Student: A histidine on the target, a phage integrase family protein from Chryseobacterium, meets both helices of this 65-residue minibinder and the loop between them.

The target sequence is MTKEELSKIEKYQFTAERLQIVADMFIFCCYSGLAYNEMANLEKSHIINGFDGNEWINMKRAKTQQTLSIPLLNKSKMMIEKYKNVDETKVLPSLSNQKFNTYLKEIADIVGIDKRLTHHLARRTFATTVLLYNDVPMEIVSELLGHSKITITQEHYAKVVNKKVSEQMIKLNSKL

The starting binder is MSRRRRRELRIFIRFLNRAFDEADKIYPDDDESYGEAVMELADRWRAEYRRRNRRRSGGDDDDDE

Predicted starting complex, target first:
């Protein structure tokens, strides 16, 4: 999804609350790179203060049990703040995957986007439009998507990787 | 950015877009496996590109287009 298409969703004010919630959740995926099940299971306890003074998502991937560590971009923080009082434990409102996809179809029609909006498209948009096209190195993009050729079992190596991720995401926030 | 780096970036973007398309076919309903497959496929195609360039460059071509 292009920067212009993403901006259309970001700027549109939906009168139906169900559509505004799904649009905000889709935008959150575009700026966090979380899979749908990770976003749906994201809890306030997973938002920690990082070594760099920023907030990070810190949770385990269901399939690999590897720790997922993603610094929050400002646009993701805005969505967390918007929904902070909806639930005591969850970060975002709860919706079934079926409703999420159904309402995304309505959103695309209303906003005038000639593409099928899906959670896969949100992750593609994160990797391409948000990260890679803003000069984030491919190695950092791979790390943020949860694909790494290097195991995270060594603490000192994980600190070096997280420092590189932090530097790139701080730089990216200044461009967004 | 040099002409060589611009060319390499364009090629990586092409491989990445192909990887997204293929991973969507393989894992239409599994978003975690989708993301892992994208990076693995992109790395595979990037490695193949580097092997082909070594063969070509192994001749006597020093053009850094």
């Amino acid at each position: 999804m292009t920067k212009e298409e993403l901006s259309k969703i970001e700027k549109y004010q939906f009168t139906a609350e169900r559509l505004q919630i799904v649009a905000d959740m889709f935008i959150f995926c575009c700026y966090s790179g979380l899979a749908y099940n990770e976003m749906a299971n994201l809890e306030k306890s997973h938002i920690i203060n990082g070594f760099d003074g920023n907030e990070w998502i810190n949770m385990k991937r269901a399939k690999t049990q590897q720790t997922l560590s993603i610094p929050l971009l400002n646009k993701s923080k805005m969505m967390i703040e918007k929904y902070k009082n909806v639930d005591e434990t969850k970060v975002l409102p709860s919706l079934s995957n079926q409703k999420f996809n159904t309402y995304l179809k309505e959103i695309a029609d209303i906003v005038g986007i000639d593409k099928r909006l899906t959670h896969h498209l949100a992750r593609r948009t994160f990797a391409t439009t948000v990260l890679l096209y803003n000069d984030v190195p491919m190695e950092i993009v791979s790390e943020l998507l949860g694909h790494s050729k290097i195991t995270i079992t060594q603490e000192h190596y994980a600190k070096v990787v997280n420092k590189k991720v932090s530097e790139q995401m701080i730089k990216l926030n200044s461009k967004l | 950015m040099s002409r060589r780096r611009r060319r390499e970036l364009r090629i990586f973007i092409r491989f990445l877009n192909r990887a997204f398309d293929e991973a969507d076919k393989i894992y239409p309903d599994d978003d975690e496996s989708y993301g892992e497959a994208v990076m693995e496929l992109a790395d595979r195609w990037r490695a193949e590109y580097r092997r082909r360039n070594r063969r070509r460059s192994g001749g006597d071509d020093d053009d850094d287009e």

What surrounds that histidine?

Tutor: It is the target's H120, touched by binder residues D24, D31 and Y34. On the same target helix are R123 and R124, followed by the greasier A127, L132 and Y133. All structures and binding changes here come from a model's prediction of the interface, not from measurement. Each step is compared with the parent sequence, the best design so far.

Student: Is the L9→N + I13→L variant worse at binding than the starting design?

Tutor: No, it is predicted to bind better, and it becomes the parent sequence. In the binder's first helix, L9 has no lasting contact, whereas N9 rests against target L132 and hydrogen bonds to the backbone of V136 and M138. An amide can pair with exposed backbone as leucine cannot. Binder L13 keeps isoleucine's contact with target Y133 and also reaches T128 and L132. Either mutation could explain the gain.

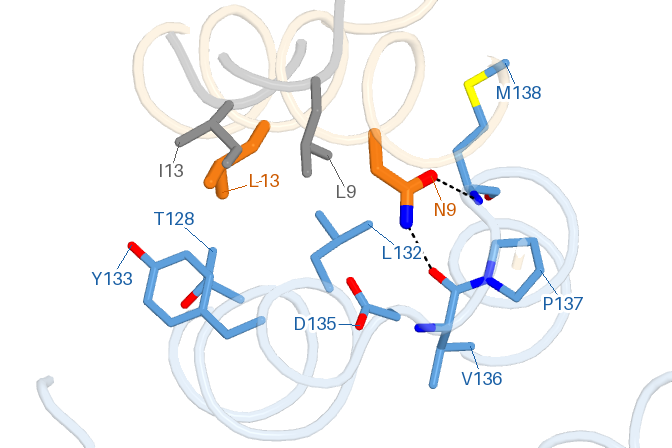
L9→N and I13→L beside target L132, Y133, V136 and M138, with old side chains gray, new ones orange and target residues blue. These views use one predicted model apiece and draw its polar contacts as dashes; the discussion ignores those that don't recur across predictions.

Student: Would D30→G + Y34→W be preferred over the parent sequence?

Tutor: No, the parent is predicted to bind better. In the second helix, W34 keeps tyrosine's contact with target H120 and extends to R123 and R124. But glycine gives up the loop's salt bridge from D30 to target K63. Binder D31 takes over that bridge while leaving target A35 and the Y36 backbone, so the cost may lie in the loop.

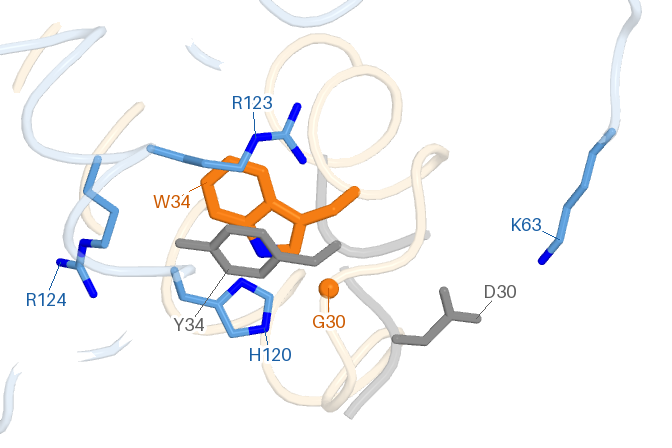
D30→G and Y34→W with target K63, H120, R123 and R124.

Student: True or false: F15→L + Y34→W binds about as well as the parent sequence?

Tutor: True, they are modelled as about equal, so the parent stays. Binder position 15 has no regular contact with either side chain. W34 adds packing against target R123 while binder F20 loses it, possibly an even trade.

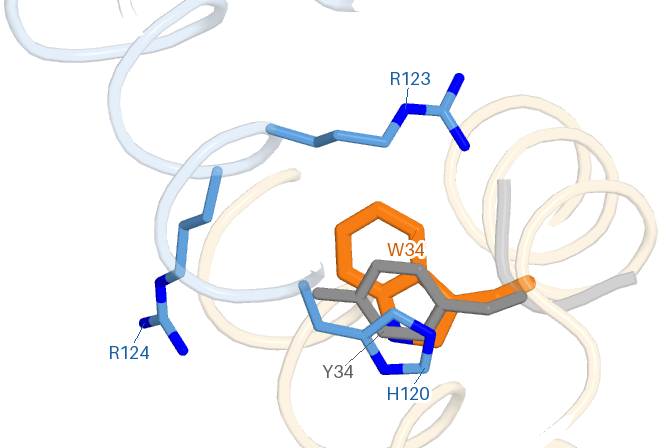
Y34→W beside target H120, R123 and R124.

Student: Does binding rise after F12→H + F20→L?

Tutor: No, predicted binding falls sharply. Both rings project from the parent's first helix, F12 onto target L132, M138 and V141, and F20 onto R123, R124 and A127. The variant cannot be placed reliably, so its contacts are unknown. Histidine may be too polar for the first patch, and leucine lacks a flat face to lay against arginines.

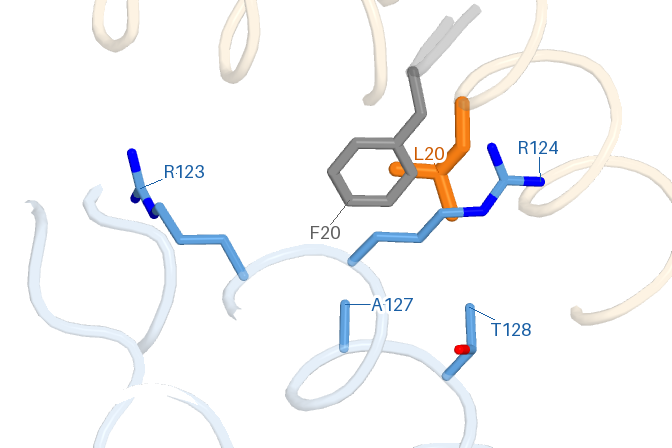
F20→L with target R123, R124, A127 and T128.

Student: Is F20→L + R46→I worse than the parent sequence?

Tutor: Yes, far worse in the prediction, again with no dependable bound arrangement. Besides the F20 ring, it replaces R46, whose long side chain reaches target M138 from the second helix. F20→L is common to both setbacks, which casts suspicion on it without isolating it.

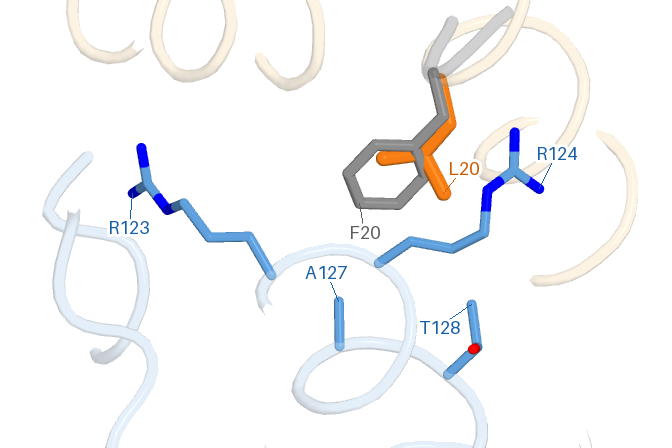
F20→L near target R123, R124 and A127.

Student: Would E8→A + F12→I be the better choice for engaging the target?

Tutor: No, the parent sequence is expected to bind better. Alanine loses E8's contact with target M138. I12 still touches target L132 and M138 but misses V141, suggesting that a smaller, branched side chain covers this hydrophobic patch less well. Binder R5 also loses its salt bridge to target E139.

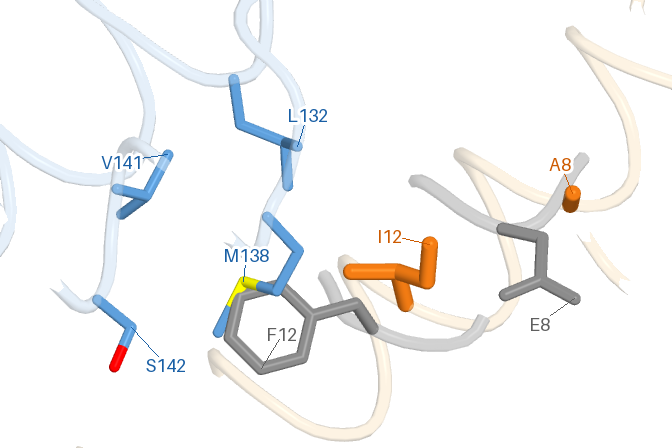
E8→A and F12→I with target L132, M138 and V141.

Student: Suppose I claim that F20→N + S33→A binds about as well as the parent sequence.

Tutor: False; computed binding is much weaker, and the variant has no trustworthy placement. Asparagine puts a small polar group where F20 covers target A127 and the arginines, and alanine removes the hydroxyl that bonds S33 to target K63. Either loss could contribute.

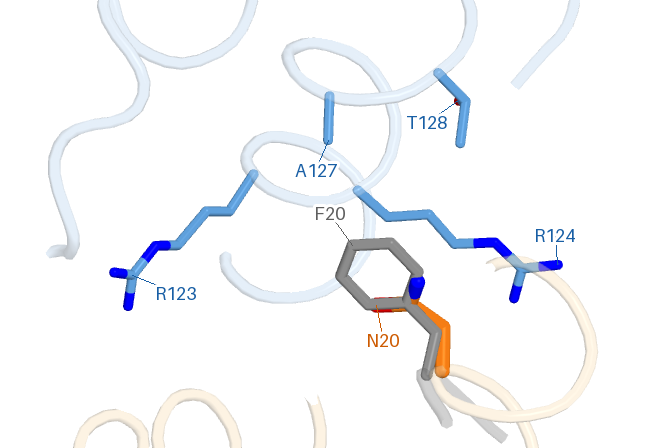
F20→N with target R123, R124, A127 and T128.

Student: Does binding go up with Y34→W + D43→H?

Tutor: Yes, it is predicted to rise, and both mutations are carried forward. W34 hydrogen bonds to target H120, and its larger ring adds contact with R123. Farther along that helix, D43's hydrogen bond to target H147 gives way to H43 bonding to and lying against S142. Binder R6 also gains a salt bridge to target D135. Since the earlier W34 variants bring no gain, H43 plausibly contributes, though it is not tested alone.

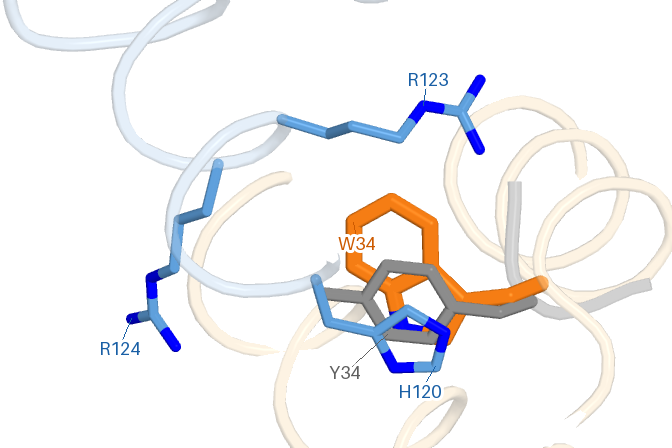
Y34→W with target H120, R123 and R124.

Student: Does E8→R + F12→M bind worse than this new parent sequence?

Tutor: Yes, the model makes it far worse. E8 only grazes target M138, and R8 finds no stable partner. M12 keeps target M138 but loses L132, and the bridge from binder R6 to target D135 disappears. A flexible methionine may be a poor substitute for a broad, rigid ring.

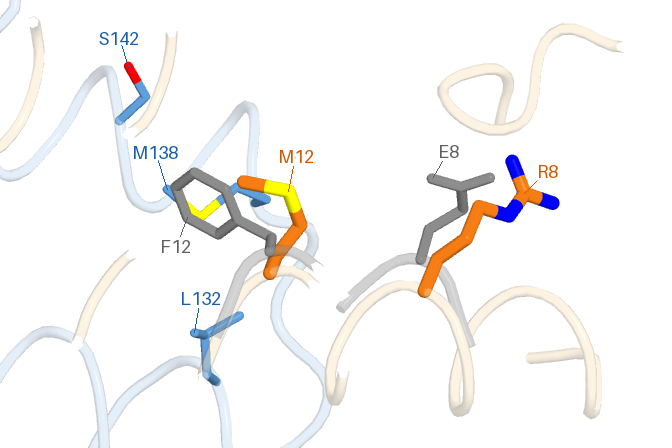
E8→R and F12→M near target L132, M138 and S142.

Student: Would D30→Y + E32→L be favored over the parent sequence?

Tutor: No, predicted binding is better for the parent. Tyrosine forfeits D30's salt bridge to target K63 without a lasting replacement. E32 hydrogen bonds to the target backbone at A62, K63 and T64, whereas L32 merely leans on target N37 and K63. This target loop seems to suit a hydrogen bond acceptor.

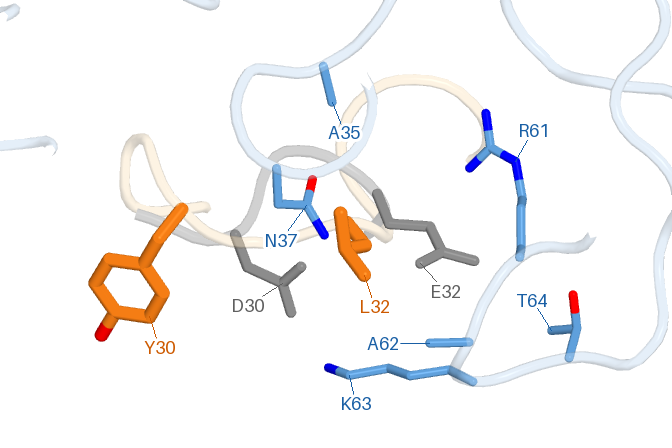
D30→Y and E32→L with target N37, A62, K63 and T64.

Student: True or false: D31→N + E32→R and the parent sequence bind about equally?

Tutor: False; the variant is predicted to bind far worse, with no convincing docked position. In the parent, D31 bonds to target H120 and the Y36 backbone, while E32 lies against target R61 and K63. Removing both negative charges and adding a positive one probably suits this basic surface poorly.

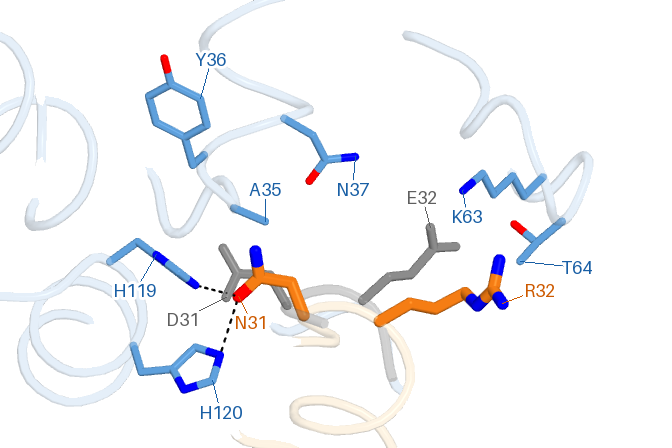
D31→N and E32→R with target Y36, K63 and H120.

Student: Does binding rise after D30→G + R50→I?

Tutor: Yes, modelled binding rises, and this becomes the parent sequence. The bridge from D30 to target K63 goes, but the backbones of binder G30 and P28 now bond to target H120, and binder D29 engages target T118 and H119. Glycine's flexibility may let the loop settle differently. Position 50, in the second helix, has no steady contact before or after, though it could act indirectly. D30→G also appears in an earlier, poorer variant, so its value may depend on the surrounding sequence.

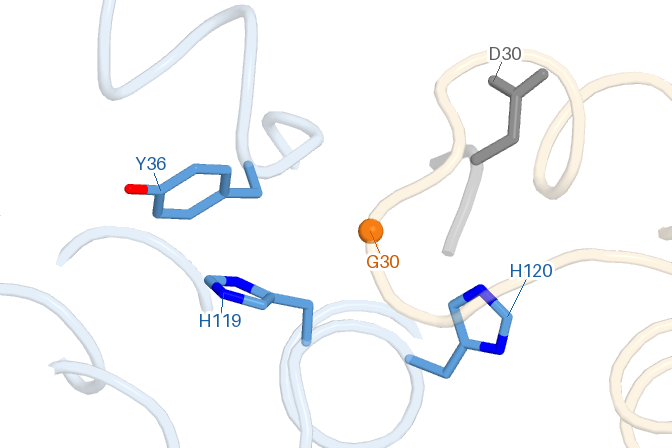
D30→G near target Y36, H119 and H120, with the old binder laid onto the new pose.

Student: Is P28→Q + E32→W worse at binding than the parent sequence?

Tutor: Yes, it is predicted to be much worse, and where it sits is uncertain. Proline may shape the binder loop so that its backbone meets target H120. Bulky tryptophan is also unlikely to reproduce E32's hydrogen bonds to target N37 and the A62 and K63 backbone.

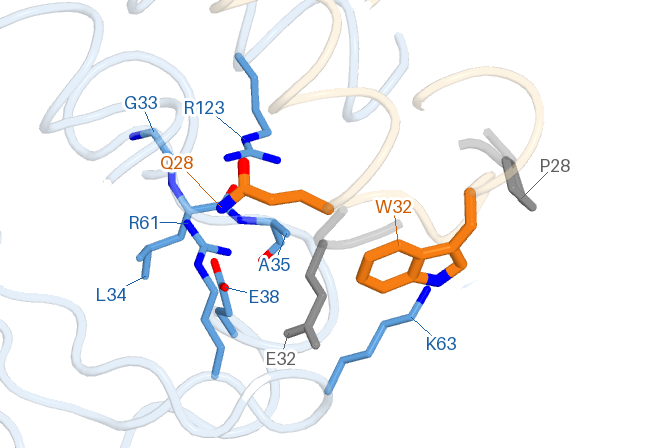
P28→Q and E32→W near target E38, R61 and K63, with the variant laid onto the earlier design's pose.

Student: Would N9→V + Y27→S be preferred for engaging the target?

Tutor: No, the parent sequence is expected to bind far better. N9 only brushes target L132 and V136 through M138 in this parent, and valine retains just a light touch on L132. In the loop, S27 turns tyrosine's glancing contact with target H120 into a backbone hydrogen bond, while binder D24 loses its own bond there. Binder L13 and F20 lose some packing too. These modest shifts do not fully explain so large a drop.

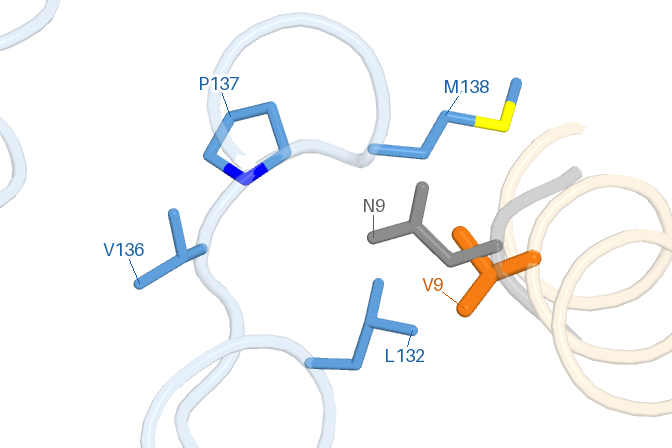
N9→V beside target L132, V136, P137 and M138.

Student: Is it true that F20→R + D31→K binds about as well as the parent sequence?

Tutor: No, computed binding is far weaker, and no reliable complex emerges. F20 lies against target R124 and T128, and D31 sits loosely near target K63 and R123. Both mutations bring positive charge toward positive charge, so repulsion is a reasonable inference, along with loss of the ring.

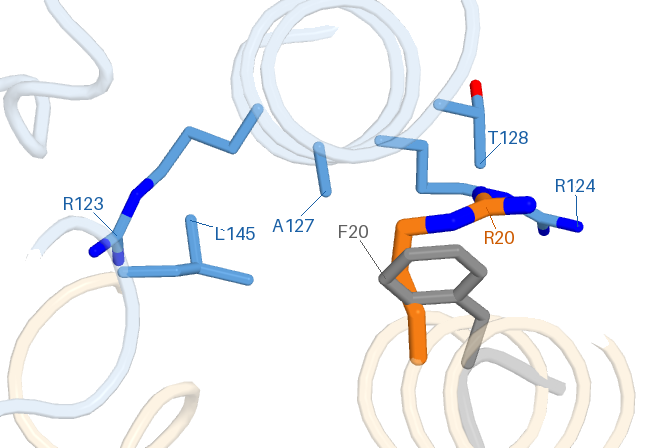
F20→R near target R123, R124 and T128, with the variant laid onto the earlier design's pose.

Student: Does binding increase with E8→R + E36→A?

Tutor: Yes, it increases in the prediction, and both mutations join the parent sequence. Where E8 skims target M138, R8 forms a salt bridge with E139, and binder R5 gains a bond to the target's D135 backbone. Binder position 36 stays in faint contact with target L145 and G146. Charge matching is a plausible explanation, and it suggests that the earlier E8→R + F12→M setback owes more to the methionine.

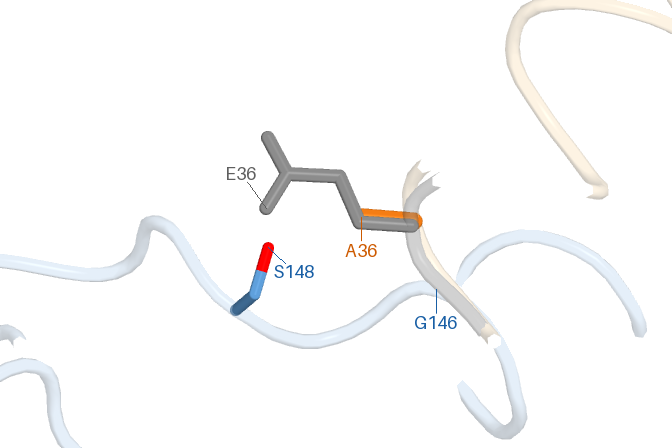
E36→A beside target G146 and S148.

Student: Is S33→R + E40→R worse than the parent sequence?

Tutor: No, their predicted binding is comparable, and the parent stays. Neither of these second-helix positions holds the target in the parent. R40 remains free, and R33 approaches the like-charged target K63 without an evident net penalty.

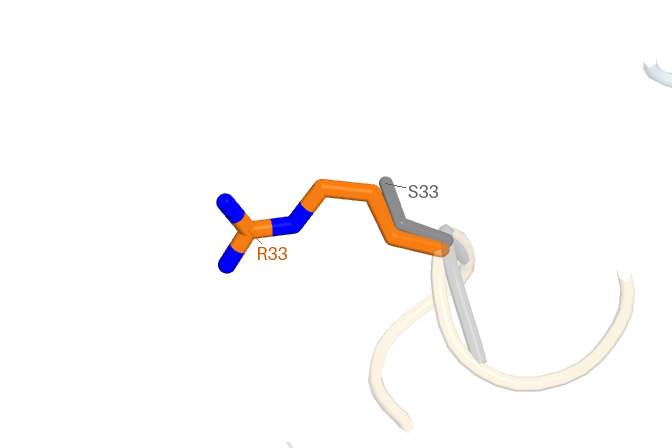
S33→R, with no target residue close enough to be drawn.

Student: Would S33→R + M39→A be preferred over the parent sequence?

Tutor: No; neither is predicted to bind better, so the parent is kept. R33 again nears target K63. Binder M39 spans target V141, S142, L145 and G146, while alanine reaches only S142. The contacts do not explain why shedding that packing costs so little.

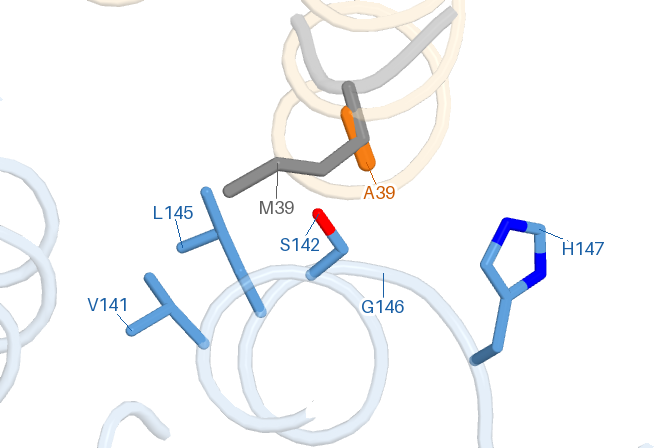
M39→A with target V141, S142, L145 and G146.

Student: Which design is best overall?

Tutor: The one carrying E8→R + L9→N + I13→L + D30→G + Y34→W + E36→A + D43→H + R50→I. It is predicted to bind far better than the start, with a confidently modelled interface.

Its sequence is MSRRRRRRNRIFLRFLNRAFDEADKIYPDGDESWGAAVMELAHRWRAEYIRRNRRRSGGDDDDDE

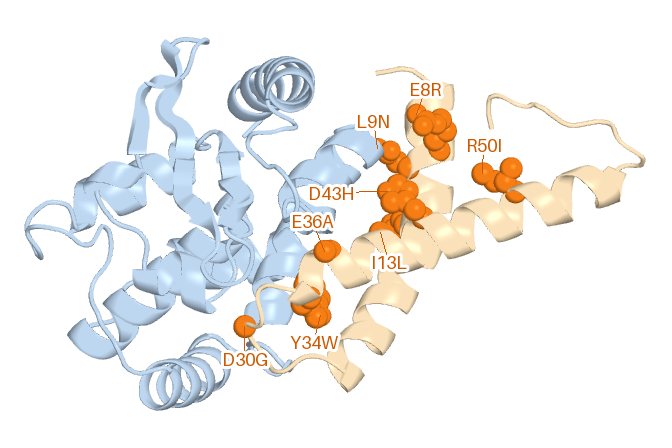
The whole final complex, with the target pale blue, the binder pale orange and side chains that differ from the start as orange spheres.

Student: So what does this target want from a binder?

Tutor: Because the mutations come in pairs, single positions are inferences. On the first helix, the predictions favor phenylalanine at 12, against target L132 and M138, and at 20, against R124 and T128. Between them, they favor asparagine at 9 for the target's exposed backbone and leucine at 13 for T128 and Y133. Binder arginines at 6 and 8 match target D135 and E139, while aspartates at 21 and 24 match target R124.

In the binder loop, they favor acidic residues at 31 and 32, and a backbone that can bond to target H120, here with P28 and G30. On the second helix, they favor W34 against target H120 and R123 together with H43 against S142, while positions 33, 39 and 40 appear tolerant. What they disfavor is replacing either phenylalanine, losing the amide at 9, or trading the acids at 31 and 32 for greasy or positive side chains beside the target's basic surface.